Mutations in a minibinder against NuoE

The target was NuoE, a subunit of NADH-quinone oxidoreductase from a Planctomycetota bacterium, or possibly one domain of it. The binder was a helical minibinder of 63 residues.

Target sequence: MRQVNALVTPELRAEFDALCGRYPQRRAALLPILHRVQDVHGWISRAAMEEIADYLGIPPVEVQGVVSFYPMLRQEPAGRHIVSVCKNISCDLLGCRELLAAIQGRFGVKPGETSGGGAFTLFAAQCLGACGYGPMMDVDGTYHENLTPEAAVEILEKLR

Starting binder: SREEKIEQMIEYGVYLLGVDPERQKEIYEEAKEEIKDVEDFYEAIYIIHDVIVEAMEEIAEEN

Co-folded model of the target and the binder:
């Protein structure tokens, strides 16, 4: 017997009801609901996908398809810290590619993966108007700018 | 192929929005146009995400 509402709690369901009310059809809220579940639980488990599917009245395989398509939606437990490096073409010209390469080489992680021991999960994110000069990295919502690869590695080493 | 997977997922993302077929086609074509010269797979997916989210915001404003 599957545990009903273990991950979609009554409090979350109330939020989802409000989200669904914004749209002519409830299923339109799938993407916002997935983001909210990830914000609350850190990732979107198979059980959560099934609870979301039941809530929206759509097949679980369709929820799985959406989660699998979008790389910012995590299907595995995230590390203790969330690290994002800009991958915009403009930021690449400023050295973000070298930053990513150094992180990948030192910690053996690719975008979307979690470092050994669970210290952090790496993402390659688009810059949203906050791209200044120099390479930047976001750690749990705190921006680190004008980074050398060595400085970025040093910051991430402290998260171990 | 990657292109086929992208097209299928744009189509499904637009379908979920629940708007009329003509508007679905418009949003689909916008997403395809935005990524036509984008070579990086993850960059294209992030752009598609943004197009769908923007469409959702427009639909919510009208509802």
């Amino acid at each position: 017997m599957r545990q009903v509402n273990a991950l979609v709690t009554p409090e979350l369901r109330a939020e989802f009801d409000a989200l669904c009310g914004r749209y002519p059809q409830r299923r339109a809220a799938l993407l916002p609901i997935l983001h909210r579940v990830q914000d609350v639980h850190g990732w979107i488990s198979r059980a959560a996908m099934e609870e979301i599917a039941d809530y929206l009245g759509i097949p679980p395989v369709e929820v799985q398809g959406v989660v699998s398509f979008y790389p910012m939606l995590r299907q595995e437990p995230a590390g203790r810290h969330i690290v994002s490096v800009c991958k915009n073409i403009s930021c690449d010209l400023l050295g973000c590619r070298e930053l990513l390469a150094a992180i990948q080489g030192r910690f053996g992680v690719k975008p979307g993966e979690t470092s050994g021991g669970g210290a952090f999960t790496l993402f390659a994110a688009q810059c949203l108007g906050a791209c200044g000069y120099g390479p930047m990295m976001d750690v749990d919502g705190t921006y680190h700018e004008n980074l050398t690869p060595e400085a970025a590695v040093e910051i991430l080493e402290k998260l171990r | 192929s990657r292109e086929e997977k992208i097209e299928q997922m744009i189509e499904y993302g637009v379908y979920l929005l629940g708007v009329d077929p003509e508007r679905q086609k418009e949003i689909y074509e916008e997403a395809k146009e935005e990524i036509k010269d984008v070579e990086d797979f993850y960059e294209a997916i992030y752009i598609i995400h943004d197009v769908i989210v923007e469409a959702m915001e427009e639909i919510a404003e009208e509802n």

The site on the target had a largely hydrophobic middle, formed by Leu31, Pro32, Val66 and the stretch from Phe69 to Met72. Around it lay the polar side chains of Arg22, Arg27, His35, Glu62 and Lys87. The starting binder met this surface mainly with helices 1 and 3.

All structures and binding outcomes here were predicted by computation, not measured. Each variant was made from the best binder so far, called the reference, and compared with it.

1. The predicted consequence of Ile45Met was stronger binding. In helix 3, the isoleucine had rested against target Phe69, Tyr70 and Pro71. Methionine kept only Pro71, while binder Met56 gained contact with target Leu31. An unbranched side chain may have let the helix settle better, though the local contacts did not explain the gain. This variant became the reference.

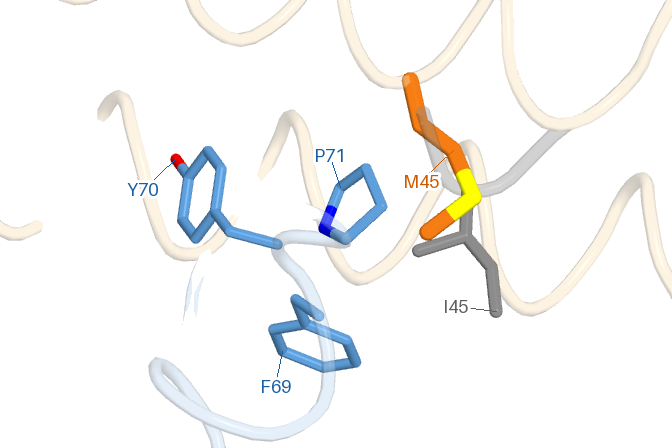
Ile45Met beside target Phe69, Tyr70 and Pro71, with the old side chain in gray, the new one in orange and target residues in blue. In every panel, a dashed line is a polar contact in that particular model; a bond that most other predictions lack is treated as absent in the text.

2. Leu16Met with Tyr46Glu was likely a large setback, and the variant could not be placed reliably on the target. In helix 1, Leu16 had touched target Arg27 and Leu30 and shared a main-chain hydrogen bond with Ala28. In helix 3, Tyr46 had covered target Pro71 and Met72. A carboxylate might suit that nonpolar patch poorly, but either mutation could have been responsible, and neither was kept.

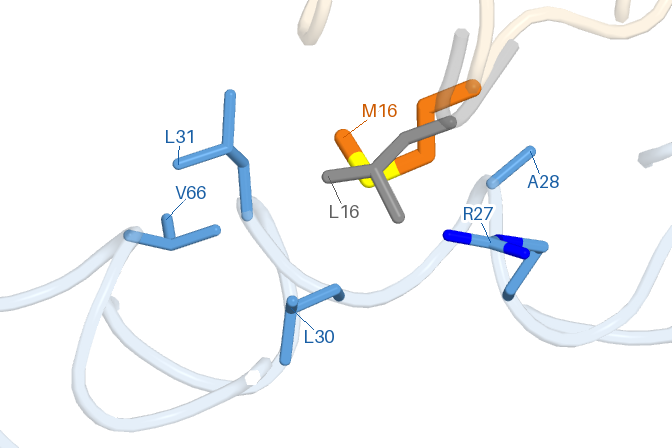
Leu16Met among target Arg27, Ala28, Leu30, Leu31 and Val66.

3. Bearing Lys5Arg and Gln8Lys, the binder was predicted to bind more strongly. Both helix 1 positions had only grazed target Phe69. Now both lay against its ring, and Arg5 hydrogen-bonded to the backbone of target Ser68. Binder Met9 added a main-chain hydrogen bond to target Tyr70 and contact with Pro71, while binder Tyr12 reached target Gly65. The credit could not be divided, and both mutations were carried forward.

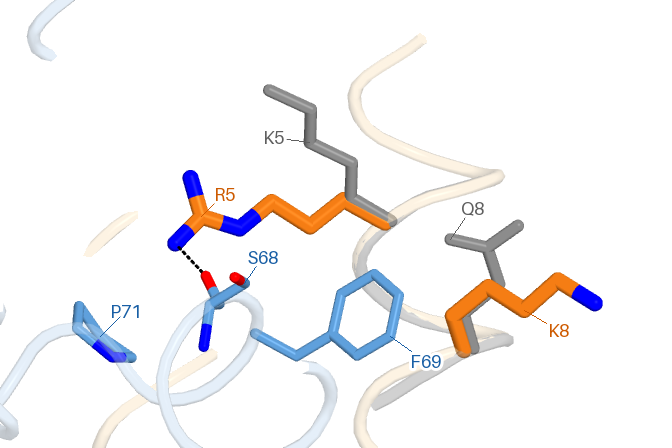
Lys5Arg and Gln8Lys near target Ser68, Phe69 and Pro71, with the old binder superposed on the new pose.

4. Here is what Tyr42Lys with Ile59Glu did: it sharply lowered predicted affinity and left no trustworthy pose. Near opposite ends of helix 3, Tyr42 had leaned on target Pro71 and Ile59 on target Pro24. Proline rings offer nonpolar surface, which charged replacements probably covered less well, although the separate effects were unknown. The reference stood.

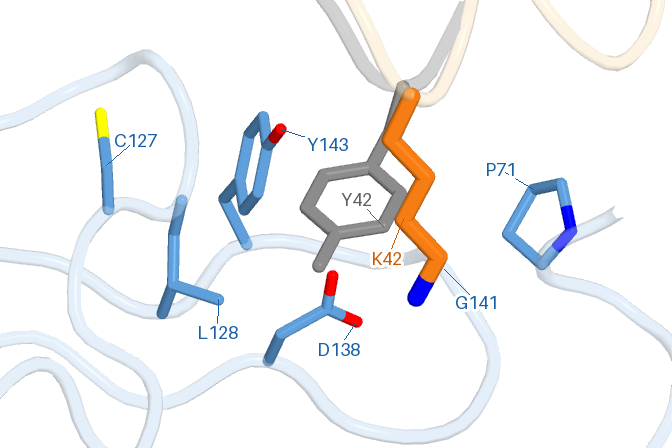
Tyr42Lys, with the variant superposed on the earlier pose, near target Pro71, Cys127, Leu128 and Tyr143.

5. Introduced into helix 1, Leu17Phe was a major setback for modelled binding and was dropped. Leucine and phenylalanine alike merely brushed target Ala28. Elsewhere, binder Arg5 lost its hydrogen bond to target Ser68, and binder Ile52 gained contact with target Tyr70. The bulkier ring may have disturbed the seating of the helix, but these small changes hardly explained so large a loss.

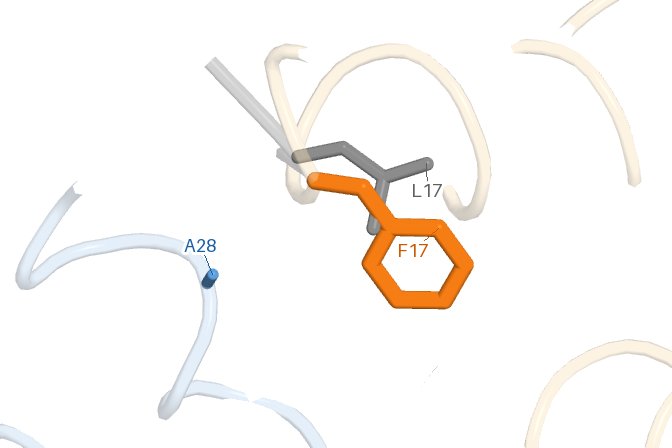
Leu17Phe next to target Ala28.

6. The consequence of Tyr12Glu with Tyr15His, both in helix 1, was weaker predicted binding. Tyr12 had spread across target Gly65, Val66 and Phe69, whereas glutamate reached only Phe69. His15 hydrogen-bonded to target Arg27 but lacked the packing that tyrosine had supplied. Binder Met9 also lost its bond to target Tyr70 and its contact with Pro71. Reduced aromatic coverage was a plausible cause, and the pair was discarded.

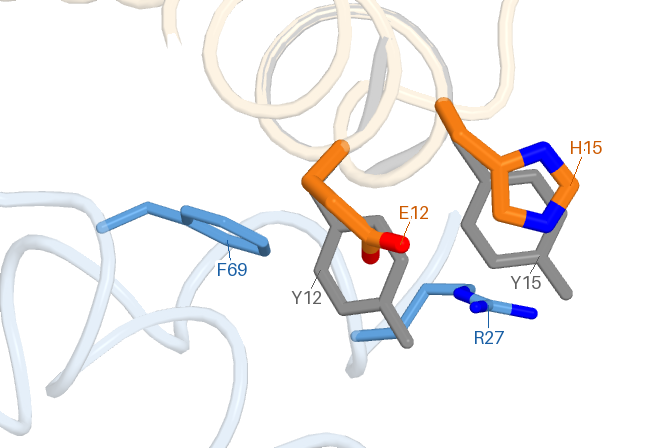
Tyr12Glu and Tyr15His with target Arg27 and Phe69, the old binder superposed on the new pose.

7. Tyr12His was likely a severe setback. Like glutamate, histidine kept target Phe69 but gave up Gly65 and Val66, and binder Met9 suffered the same losses as before. This single mutation suggested that position 12 needed a large ring to cover the shallow surface over the target's glycine. Tyrosine stayed.

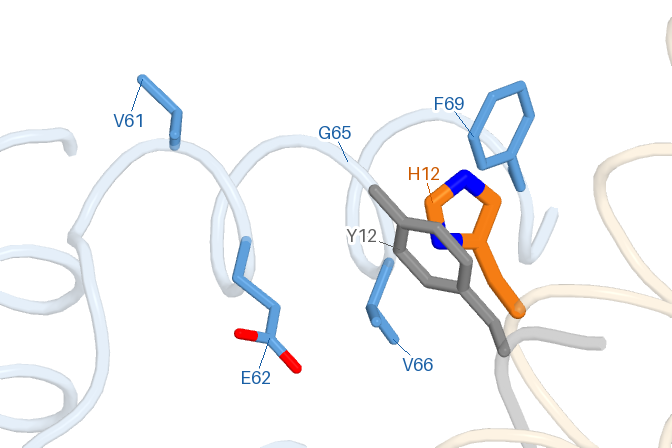
Tyr12His facing target Glu62, Gly65, Val66 and Phe69.

8. With Met56Leu in helix 3, the binder was expected to hold the target more tightly. Leucine retained target Tyr23 and Pro32 and exchanged Leu31 for Ala28, so its compact, branched shape perhaps fitted this hollow better. Helix 1 contacts changed too: Tyr12 hydrogen-bonded to target Glu62, Leu16 met target Arg27, Met9 traded target Tyr70 for Val66, and Lys8 left target Phe69. This became the new reference.

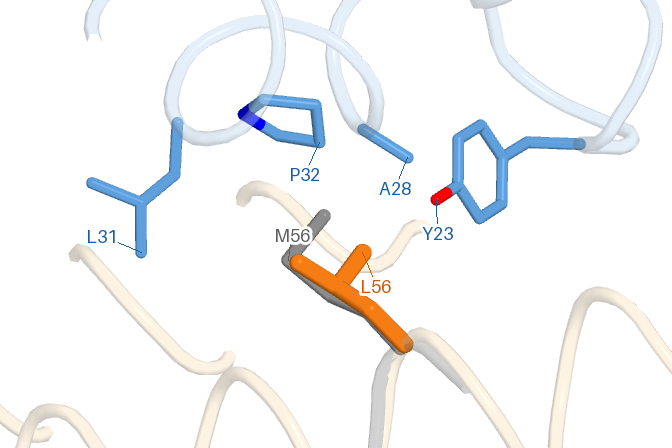
Met56Leu among target Tyr23, Ala28, Leu31 and Pro32, with the old binder superposed on the new pose.

9. What Val53Met with Ile59Val did was leave computed affinity about unchanged. On helix 3, Met53 settled against target Leu31, which valine had scarcely reached, and the shorter Val59 still covered target Pro24. Binder Arg5 and Lys8 regained target Phe69, while binder Tyr12 lost target Glu62. Gains and losses may have cancelled, and the reference was retained.

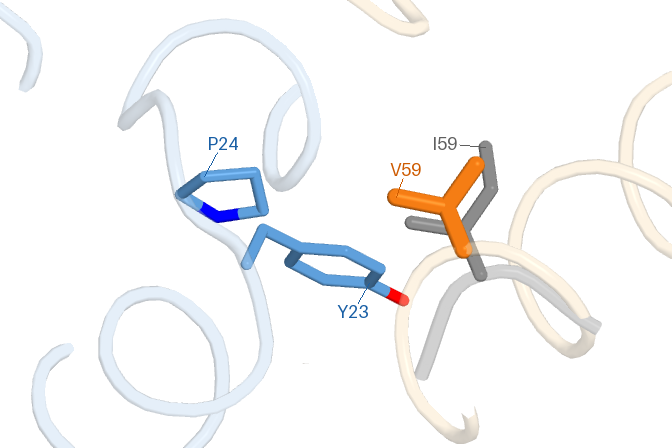
Ile59Val beside target Tyr23 and Pro24.

10. Introduced into helix 3, Ile52Ala was roughly neutral for predicted binding and was not adopted. Isoleucine had made only glancing contact with target Leu31 and Tyr70, and alanine still skimmed Tyr70. The pose shifted, with the backbones of binder Gly13 and Leu16 bonding to target Tyr70 and Arg27 respectively, and binder Tyr12 leaving target Glu62 for Phe69. The interface apparently accommodated the missing bulk.

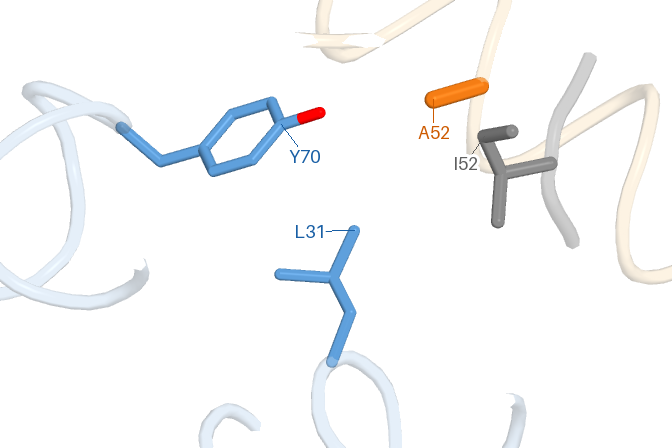
Ile52Ala near target Leu31 and Tyr70.

11. The modelled consequence of Tyr15Trp was essentially preserved binding. Tryptophan kept this helix 1 position's packing and main-chain hydrogen bond with target Arg27, and extended to Glu62. Among other rearrangements, binder Tyr12 lost its hydrogen bond to that glutamate. Either large aromatic seemed able to lie along the arginine, and the reference kept tyrosine.

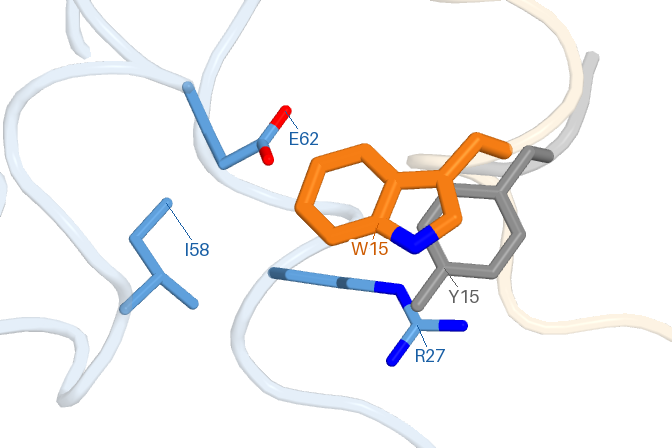
Tyr15Trp with target Arg27, Ile58 and Glu62.

12. His49Phe was likely a large step backward. From the middle of helix 3, histidine had contacted target Leu31, His35, Tyr70 and Met72, hydrogen-bonding to His35. Phenylalanine kept only Tyr70 and Met72. Despite its hydrophobic surroundings, this position probably needed a ring that could also satisfy a polar partner, which a phenyl group cannot do. Histidine remained.

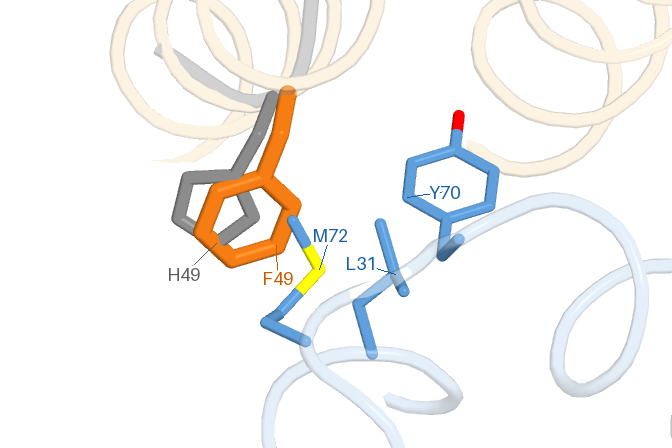
His49Phe against target Leu31, Tyr70 and Met72, with the old binder superposed on the new pose.

13. Bearing Tyr46Ile, the binder was predicted to bind about as strongly as the reference, which stayed in place. Isoleucine held target Pro71 but lost Met72, Gln126 and the hydrogen bond to the Ala124 backbone. The tyrosine's extra contacts thus appeared dispensable, and nonpolar cover of the proline may have been enough.

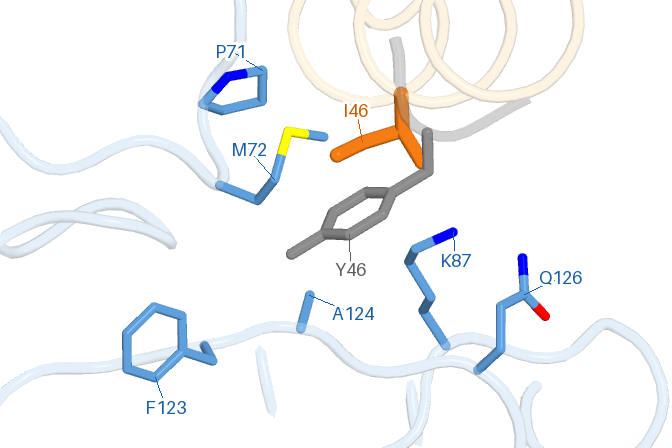
Tyr46Ile near target Pro71, Met72, Ala124 and Gln126.

14. As for Glu43Gln, it kept expected affinity much the same and was not carried forward. Early in helix 3, both side chains lay at the fringe of the interface, just grazing target Gln126, so the charge seemed unimportant. Binder Met9 and Tyr12 changed contacts even with this distant mutation, suggesting that helix 1 had alternative arrangements of similar merit.

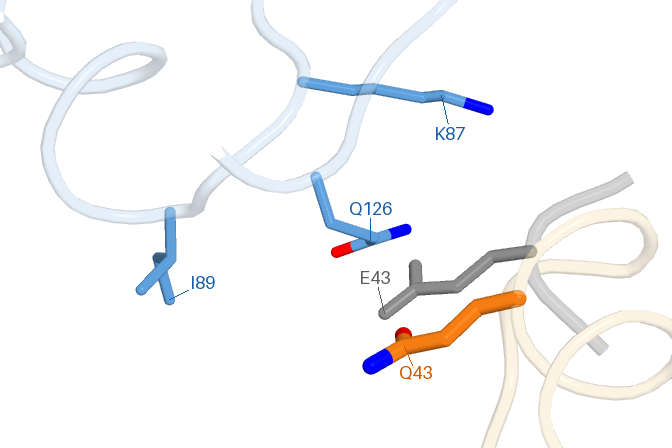
Glu43Gln near target Lys87, Ile89 and Gln126.

15. Introduced into this binder, Leu56Arg was a heavy setback for predicted binding, and no dependable pose emerged. Leucine had nestled among target Tyr23, Ala28 and Pro32. A hollow that accepted methionine and favored leucine presumably could not accommodate a long, charged side chain. Leucine was kept.

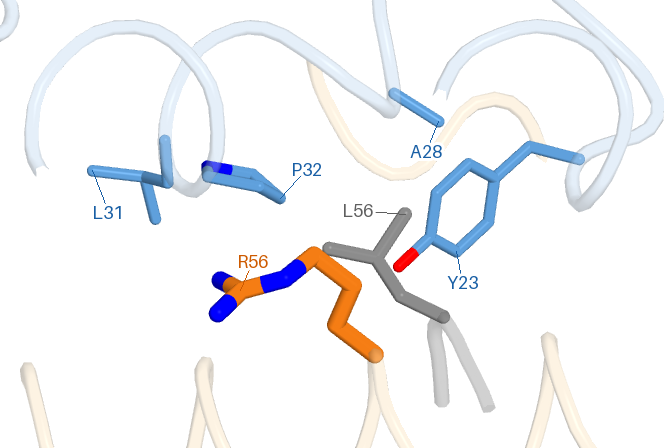
Leu56Arg with target Tyr23, Ala28, Leu31 and Pro32.

16. The computed consequence of Glu57Ile was weakened binding. Late in helix 3, glutamate had formed a salt bridge with target Arg22, whereas isoleucine found no lasting partner. Losing that charge pair was the simplest explanation, and the reference was unchanged.

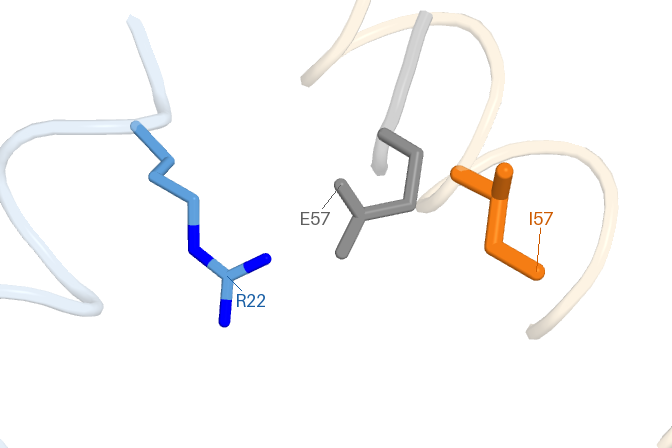
Glu57Ile beside target Arg22.

The best design overall was variant 8, carrying Lys5Arg, Gln8Lys, Ile45Met and Met56Leu. It was predicted to bind far better than the starting binder, and its interface was modelled with confidence.

Final binder: SREERIEKMIEYGVYLLGVDPERQKEIYEEAKEEIKDVEDFYEAMYIIHDVIVEALEEIAEEN

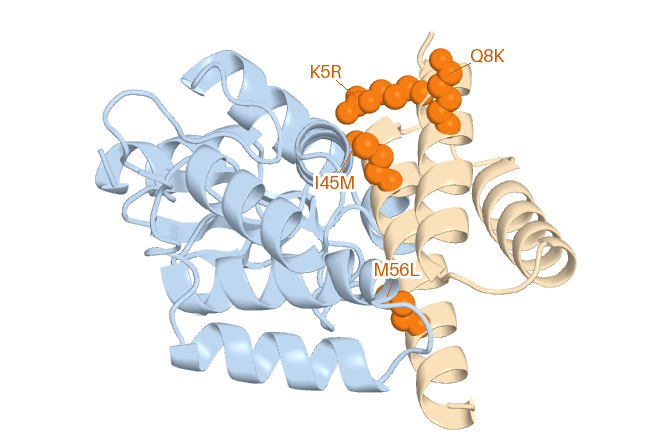
The final complex, with the target in pale blue, the binder in pale orange and the side chains that differ from the start as orange spheres.

Against this target, the predictions favored close nonpolar packing with a few well-placed polar groups. On binder helix 3, that meant histidine at 49 to bond with target His35, leucine at 56 between target Tyr23 and Pro32, and glutamate at 57 opposite target Arg22. Methionine was preferred to isoleucine at 45, while either tyrosine or isoleucine served at 46. On helix 1, they favored tyrosine at 12, a large aromatic at 15 along target Arg27, and Arg5 with Lys8, tested only as a pair. Binder Met9 and Leu16 supplied further packing, and binder Asp40 paired with target Lys87, though none was tested alone.

The predictions argued against charge at binder position 56, a smaller side chain at 12, phenylalanine at 17 or 49, and loss of the acid at 57. Charges facing the target's prolines, at binder positions 42, 46 and 59, were also suspect, but only on the evidence of paired mutations. Binder positions 43, 52 and 53 tolerated the changes tried, with no predicted gain.